Side-Chain Replacements in a Minibinder Against Elongation Factor Ts

The starting design was a 92-residue minibinder that rested two helices against bacterial elongation factor Ts. No assay was performed, and every structure and binding outcome here was computed.

Target: MAIDQEKIKTLREMTSAGILDCKKILEETNGDLEKAASLLRERGIVKAVKKMDREASEGAIVSYVHHNGKIGVLVQLNCETDFVARNEKFLELGRSIAMHIAATNPQFVKAEDVDPTVVEKEKEVQRAALIEEGKPADKVDKILEGKIKKFVSDICLLDQPFVKEPEKTVGDIIKASIATLGENIAVGRFVRYALK

Starting design: GDFDFDIDEYDEEDLEDLIDEVAKAIKESDDEEIRRRLIRLLIRIFRPYPNRESFNLLLDAFIDHQIPYRLFREVNDELWDILEEAQFRRRQ

Computed backbone of the complex, before any changes:
């Protein structure tokens, strides 16, 4: 009576979670749909993070060619099993990531991939600019730290705001998919071609 | 130039073409002051039509013209805020 079937159906549509999980969380939140959905997402993300170190040797190559014919992308999206590799949600994730790469032209998948010499060169450029601006020497290192963090996030796919939903990063979209599909999912590599 | 015309006199049917022209001008400009004015114009063009279709038209135009990511990110974030605000009002 307190938790009716209509609320369970609504929460399932909102979250794609199983019936039992939806019923349990609605009981924990006294029928509060928004609180229940938020808690389900939080618990799903925690479980997804634990899966991120699993080997992902299956997957698909997914493409995006922009309708003007001038930009094309191939992305390797890895997962654990061929069942997920054939899943439409997995393939749609790949298409979304490929379109995002077409728009934003990232240079690396993740921050750990960035060549340290690229970072050091950017530090030298930014430090020189701060000194020319007249910034106090005792403030330069702190300001530089922030500028370098932003630089890295701008060139790394997983740290970029997703163009269709910029409040989430591409990494966040992948974590949500891991939570939904129950397997590790990772971008292996990508290539982008653009006509000048 | 193109930012001399009165944007209040365009209609929704002209939206795609107008967005495309302004995005092209942003790409072609090498003057930061002109570029900032064009970005402000683009936001003004979007504001009367704060919906997914218009947001997607802007995304498509920026891909078409290969707008540098630094500029794309700034515009995309502001357009998203406008879209989110409009969707929130509809729920009230």

From binder helix 3, L59 and I63 packed against target M99, F55 lay on P166, and D60 and D64 hydrogen-bonded to target H67 and H66, respectively. From helix 4, Y69, F72, R73 and W80 covered a surface running from target A103 and T104 to the loop spanning Q160 to E167. Each candidate was compared with the parent sequence, the best design up to that point.

Within the binder, the replacements L59M and E84D greatly decreased predicted affinity. L59 had packed on target M99 and V163, and E84 had lain near the like-charged E167. The candidate had no reliable modeled pose, so neither replacement could be singled out, and it was discarded.

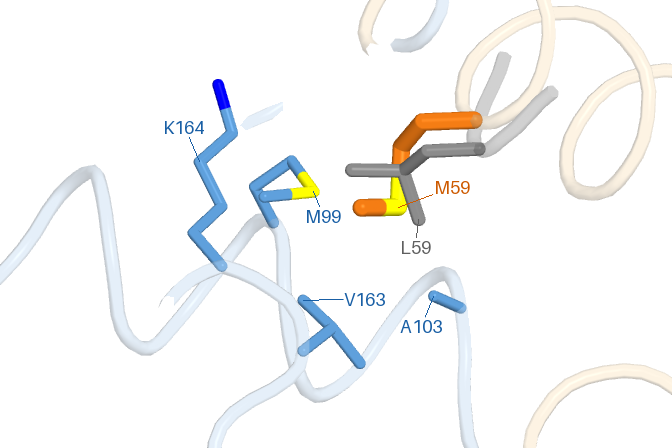
L59M beside target M99, A103, V163 and K164, with the old side chain gray, the new one orange and target residues blue. Dashes in these pictures mark polar contacts in a single prediction; only those that persist from model to model count as bonds in the text.

Predicted affinity for the F55H and N76T candidate went down. F55 had rested on target P166, whereas histidine only grazed V163. Threonine kept the faint contact of N76 with P166 but lost those with F162 and V163. A more polar ring at position 55 may have suited the nonpolar proline less well, although this pairing could not establish that.

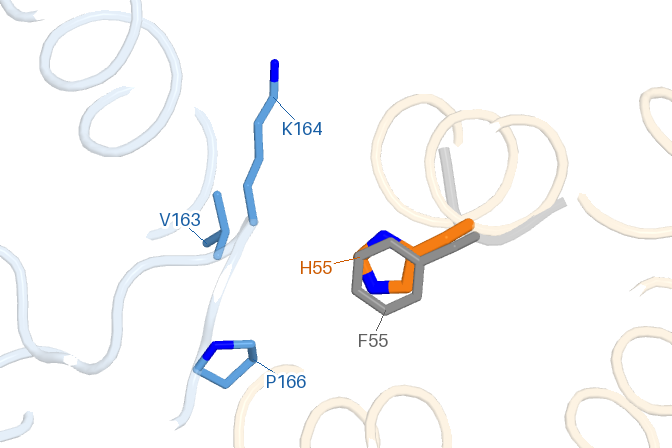
F55H with target V163, K164 and P166.

The D60M candidate looked like an improvement in the model. Aspartate had packed against target H67 and hydrogen-bonded to it, while methionine merely brushed H66. These contacts did not explain the gain, though removing a charge that was costly to shield from water might have helped. D60M entered the parent sequence.

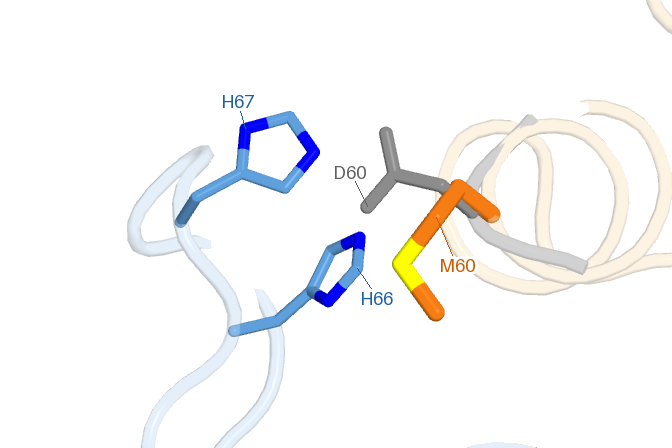
D60M with target H66 and H67.

Modeling suggested that, with N76T alone, the binder retained its affinity. In the new parent, N76 hydrogen-bonded to the backbone of target V163, and the shorter threonine made no lasting contact. The bond therefore seemed dispensable, which pointed toward F55H as the cause of the earlier decline. N76 was kept.

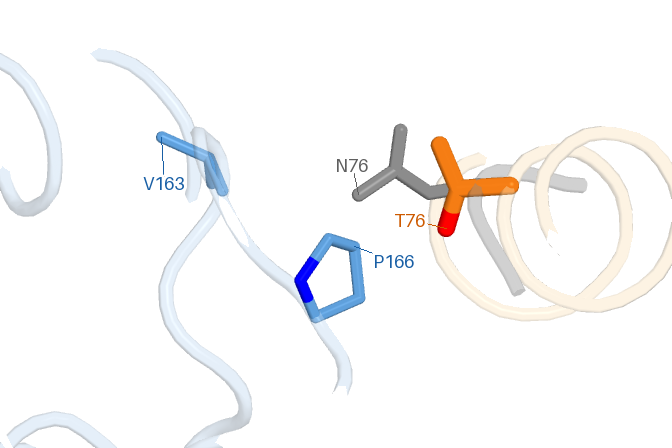
N76T with target V163 and P166.

The next replacement was L59I, and the predicted outcome was an improvement. Leucine had packed on target V163; isoleucine touched M99, V163 and K164 lightly, and binder M60 now packed on M99. Branching nearer the backbone may have let the two neighbors share this nonpolar patch better. L59I was carried forward.

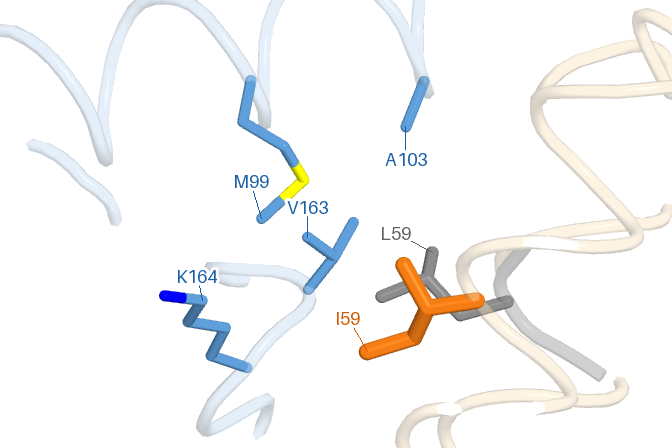
L59I with target M99, A103, V163 and K164.

The computed effect of I7P with F72V was unfavorable. Position 7, in a binder loop, had no persistent target contact as either residue. Valine lost the packing of F72 on target A103 and V163, and binder N76 stopped packing on P166. Valine was probably too short to fill the ring's place, although an indirect effect of the proline remained possible.

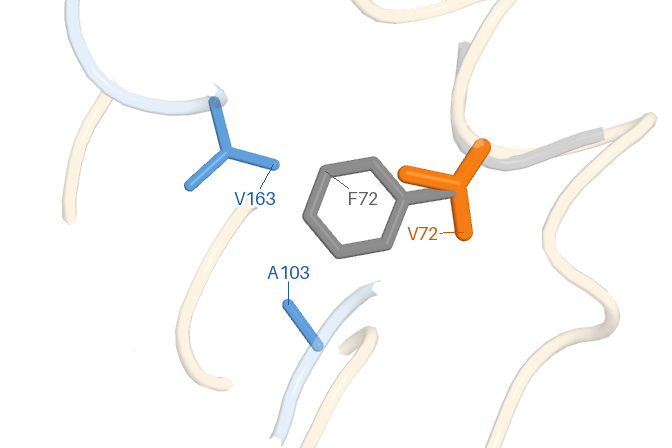
F72V with target A103 and V163.

The F5Y replacement did not appreciably alter predicted affinity. Neither ring at this loop position engaged the target, so the added hydroxyl had no evident partner there. The parent sequence stood.

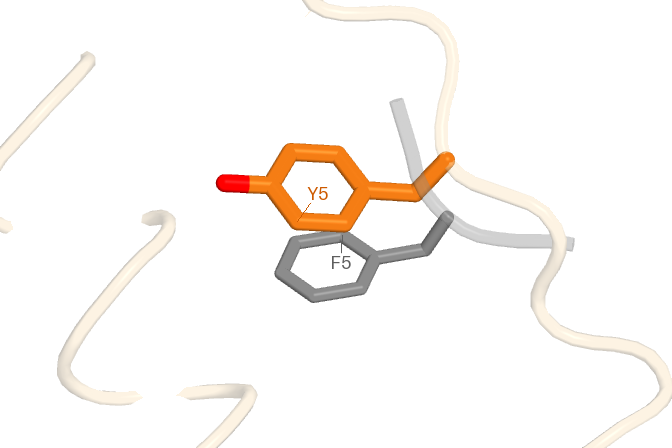
F5Y, with no target residue near enough to show.

Predicted affinity for the candidate bearing I63T and Y69H fell. I63 had packed on target H66, M99 and A103; threonine exchanged M99 for A102, and binder M60 also lost its packing on M99. Histidine preserved the contacts of Y69 with target T104, D154 and Q160. Poorer nonpolar coverage of M99 was a plausible cause, but the smaller ring at position 69 could also have contributed.

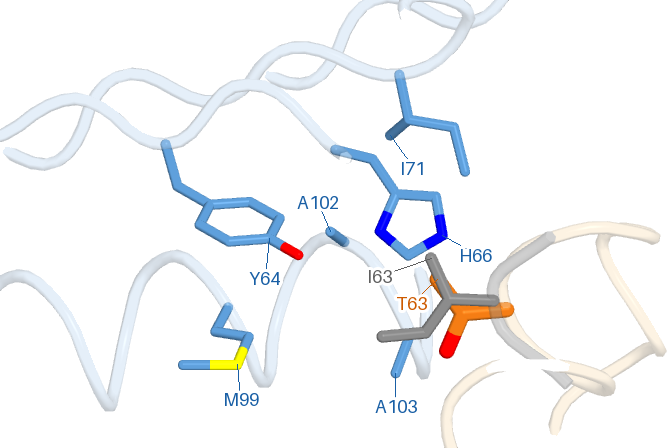
I63T with target H66, M99, A102, A103 and neighboring residues.

The Y69M and E84K candidate looked like a step backward in the model. Methionine still packed on target T104 and Q160 but no longer on D154. At position 84, lysine turned a like-charge approach to target E167 into a salt bridge. Any benefit from that pairing was apparently outweighed, perhaps by the loss of tyrosine's broad ring.

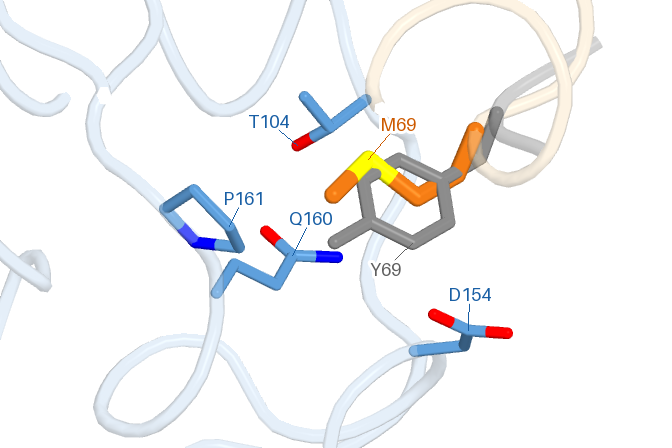
Y69M with target T104, D154, Q160 and P161.

Modeling suggested that, upon E9A and D77I, the binder gained affinity. Loop position 9 had no stable target contact before or after. D77, in helix 4, had grazed target P166, and isoleucine grazed P161 as well, while binder M60 ceased to pack on M99. A nonpolar side chain may have suited the prolines better, or shedding negative charge may have helped near the acidic target residues E165 and E167. Neither replacement was tested alone, and both joined the parent sequence.

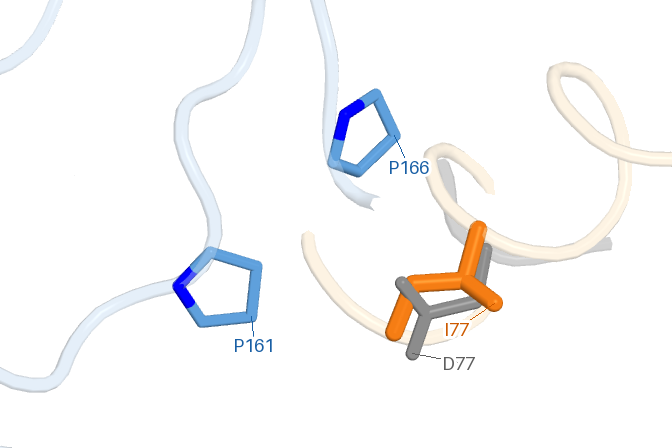
D77I with target P161 and P166.

When I59L and I77M were introduced together, the predicted outcome was essentially no change. The restored leucine packed on target M99 and V163, which isoleucine had only brushed. Methionine packed on P166, but binder R73 lost its packing on P161. Gains and losses may have canceled, and the parent kept both isoleucines.

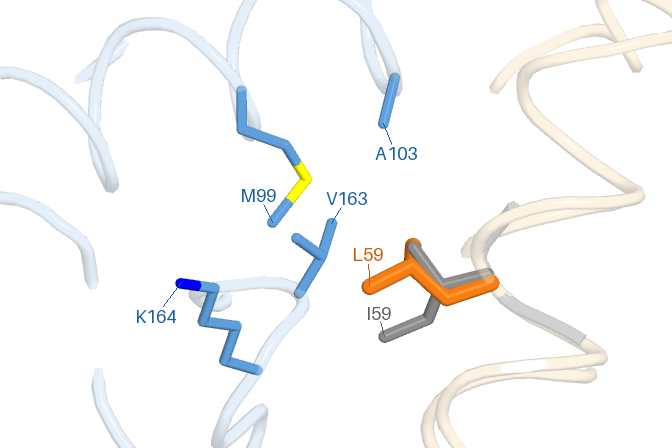
I59L with target M99, A103, V163 and K164.

The computed effect of D81A was negligible. Although it lay in helix 4, position 81 made no sustained target contact as either residue. Removing negative charge was thus not enough everywhere, and D81 stayed.

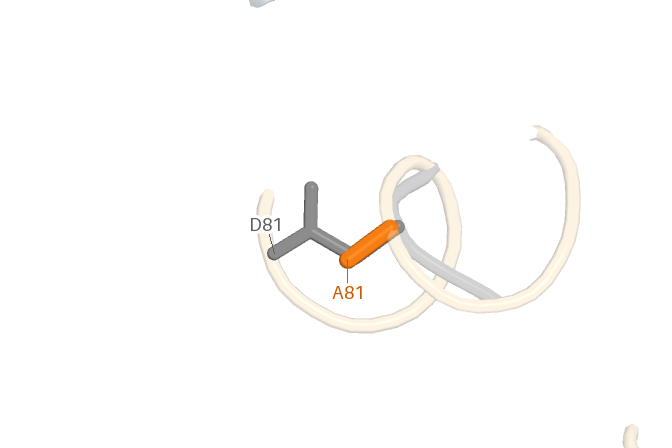
D81A, with no target residue close by.

The F3Y replacement left predicted affinity about where it was. Neither residue at this loop position held contact with the target. Binder M60 regained its packing on target M99 without evident benefit, a caution against leaning on that contact to explain other results. F3 was retained.

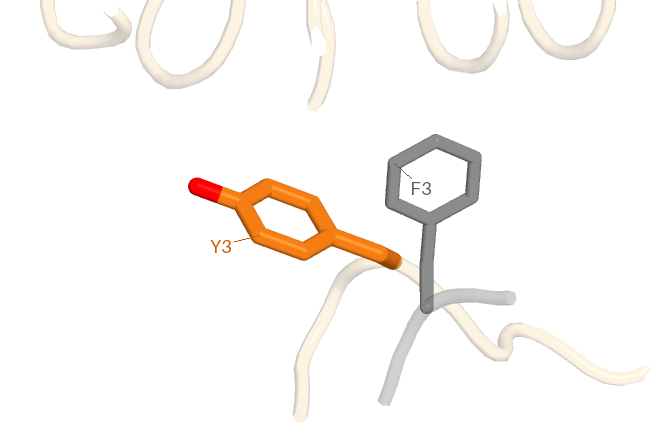
F3Y, with no target residue in range.

Predicted affinity for the F55M and M60T candidate dropped sharply, and the parent stood. F55 had packed on target K164 and P166, but methionine held no contact. M60 had lightly touched target Y64, H66 and M99, whereas threonine brushed H66 and H67. Either replacement could have mattered, though this decline and the one involving F55H both suggested a need for phenylalanine's nonpolar ring.

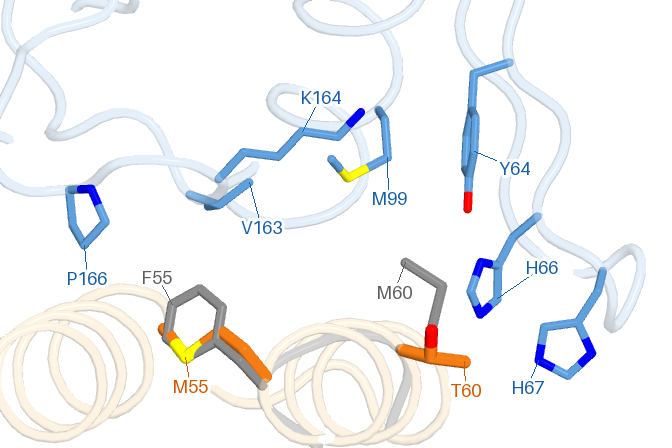
F55M and M60T with target Y64, H66, H67, M99, V163, K164 and P166.

The E32P candidate looked about even with its parent in the model. Position 32, in binder helix 2, had no lasting target contact either way. Proline often disrupts helices but appeared to be tolerated here, though it was not adopted.

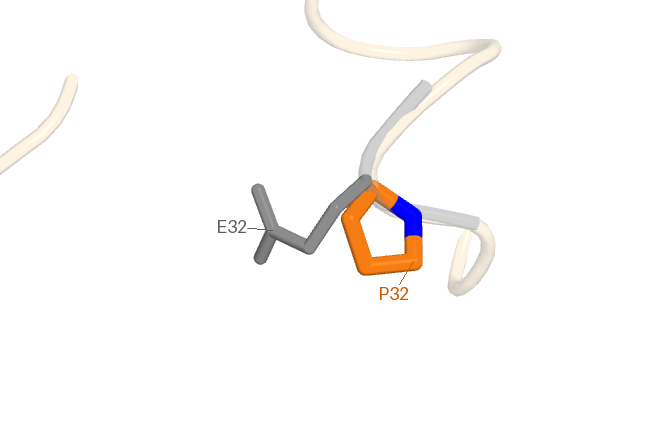
E32P, with no target residue nearby.

The best design overall carried E9A, L59I, D60M and D77I. It had a confidently modeled interface and was predicted to bind far better than the starting design.

Final design: GDFDFDIDAYDEEDLEDLIDEVAKAIKESDDEEIRRRLIRLLIRIFRPYPNRESFNLLIMAFIDHQIPYRLFREVNIELWDILEEAQFRRRQ

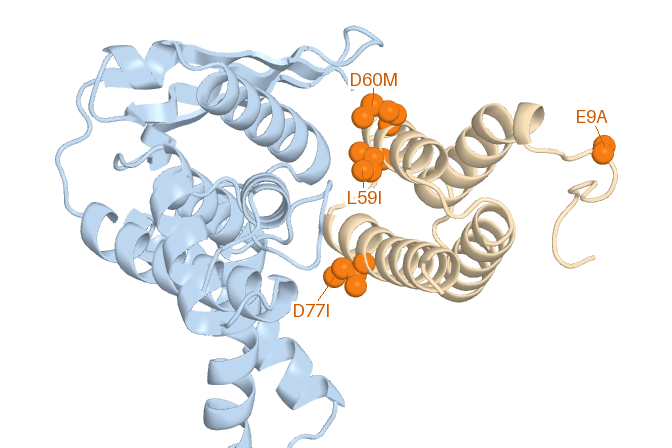
The final complex, with the target pale blue, the binder pale orange and side chains differing from the start as orange spheres.

For this target, the predictions favored broad nonpolar coverage by the binder's aromatic residues: F55 on target K164 and P166, F72 on A103 and V163, and Y69 on T104, D154 and Q160, with I63 against H66 and A103. Smaller or more polar side chains at these positions appeared best avoided, although each was tested alongside another replacement. Around this core, the predictions preferred methionine to aspartate at position 60, isoleucine or possibly leucine at 59, and tentatively a nonpolar residue at 77. The pairing of L59M with E84D fared especially poorly.

The modeled interface also retained binder W80 on target E165 to E167, the R73 salt bridge to D154, and hydrogen bonds from D64 to H66 and H67 and from Q66 to the L195 backbone, though these binder residues were never varied. Polar contacts alone were an uncertain guide, since hydrogen bonds were lost without predicted cost and a new salt bridge did not rescue its candidate.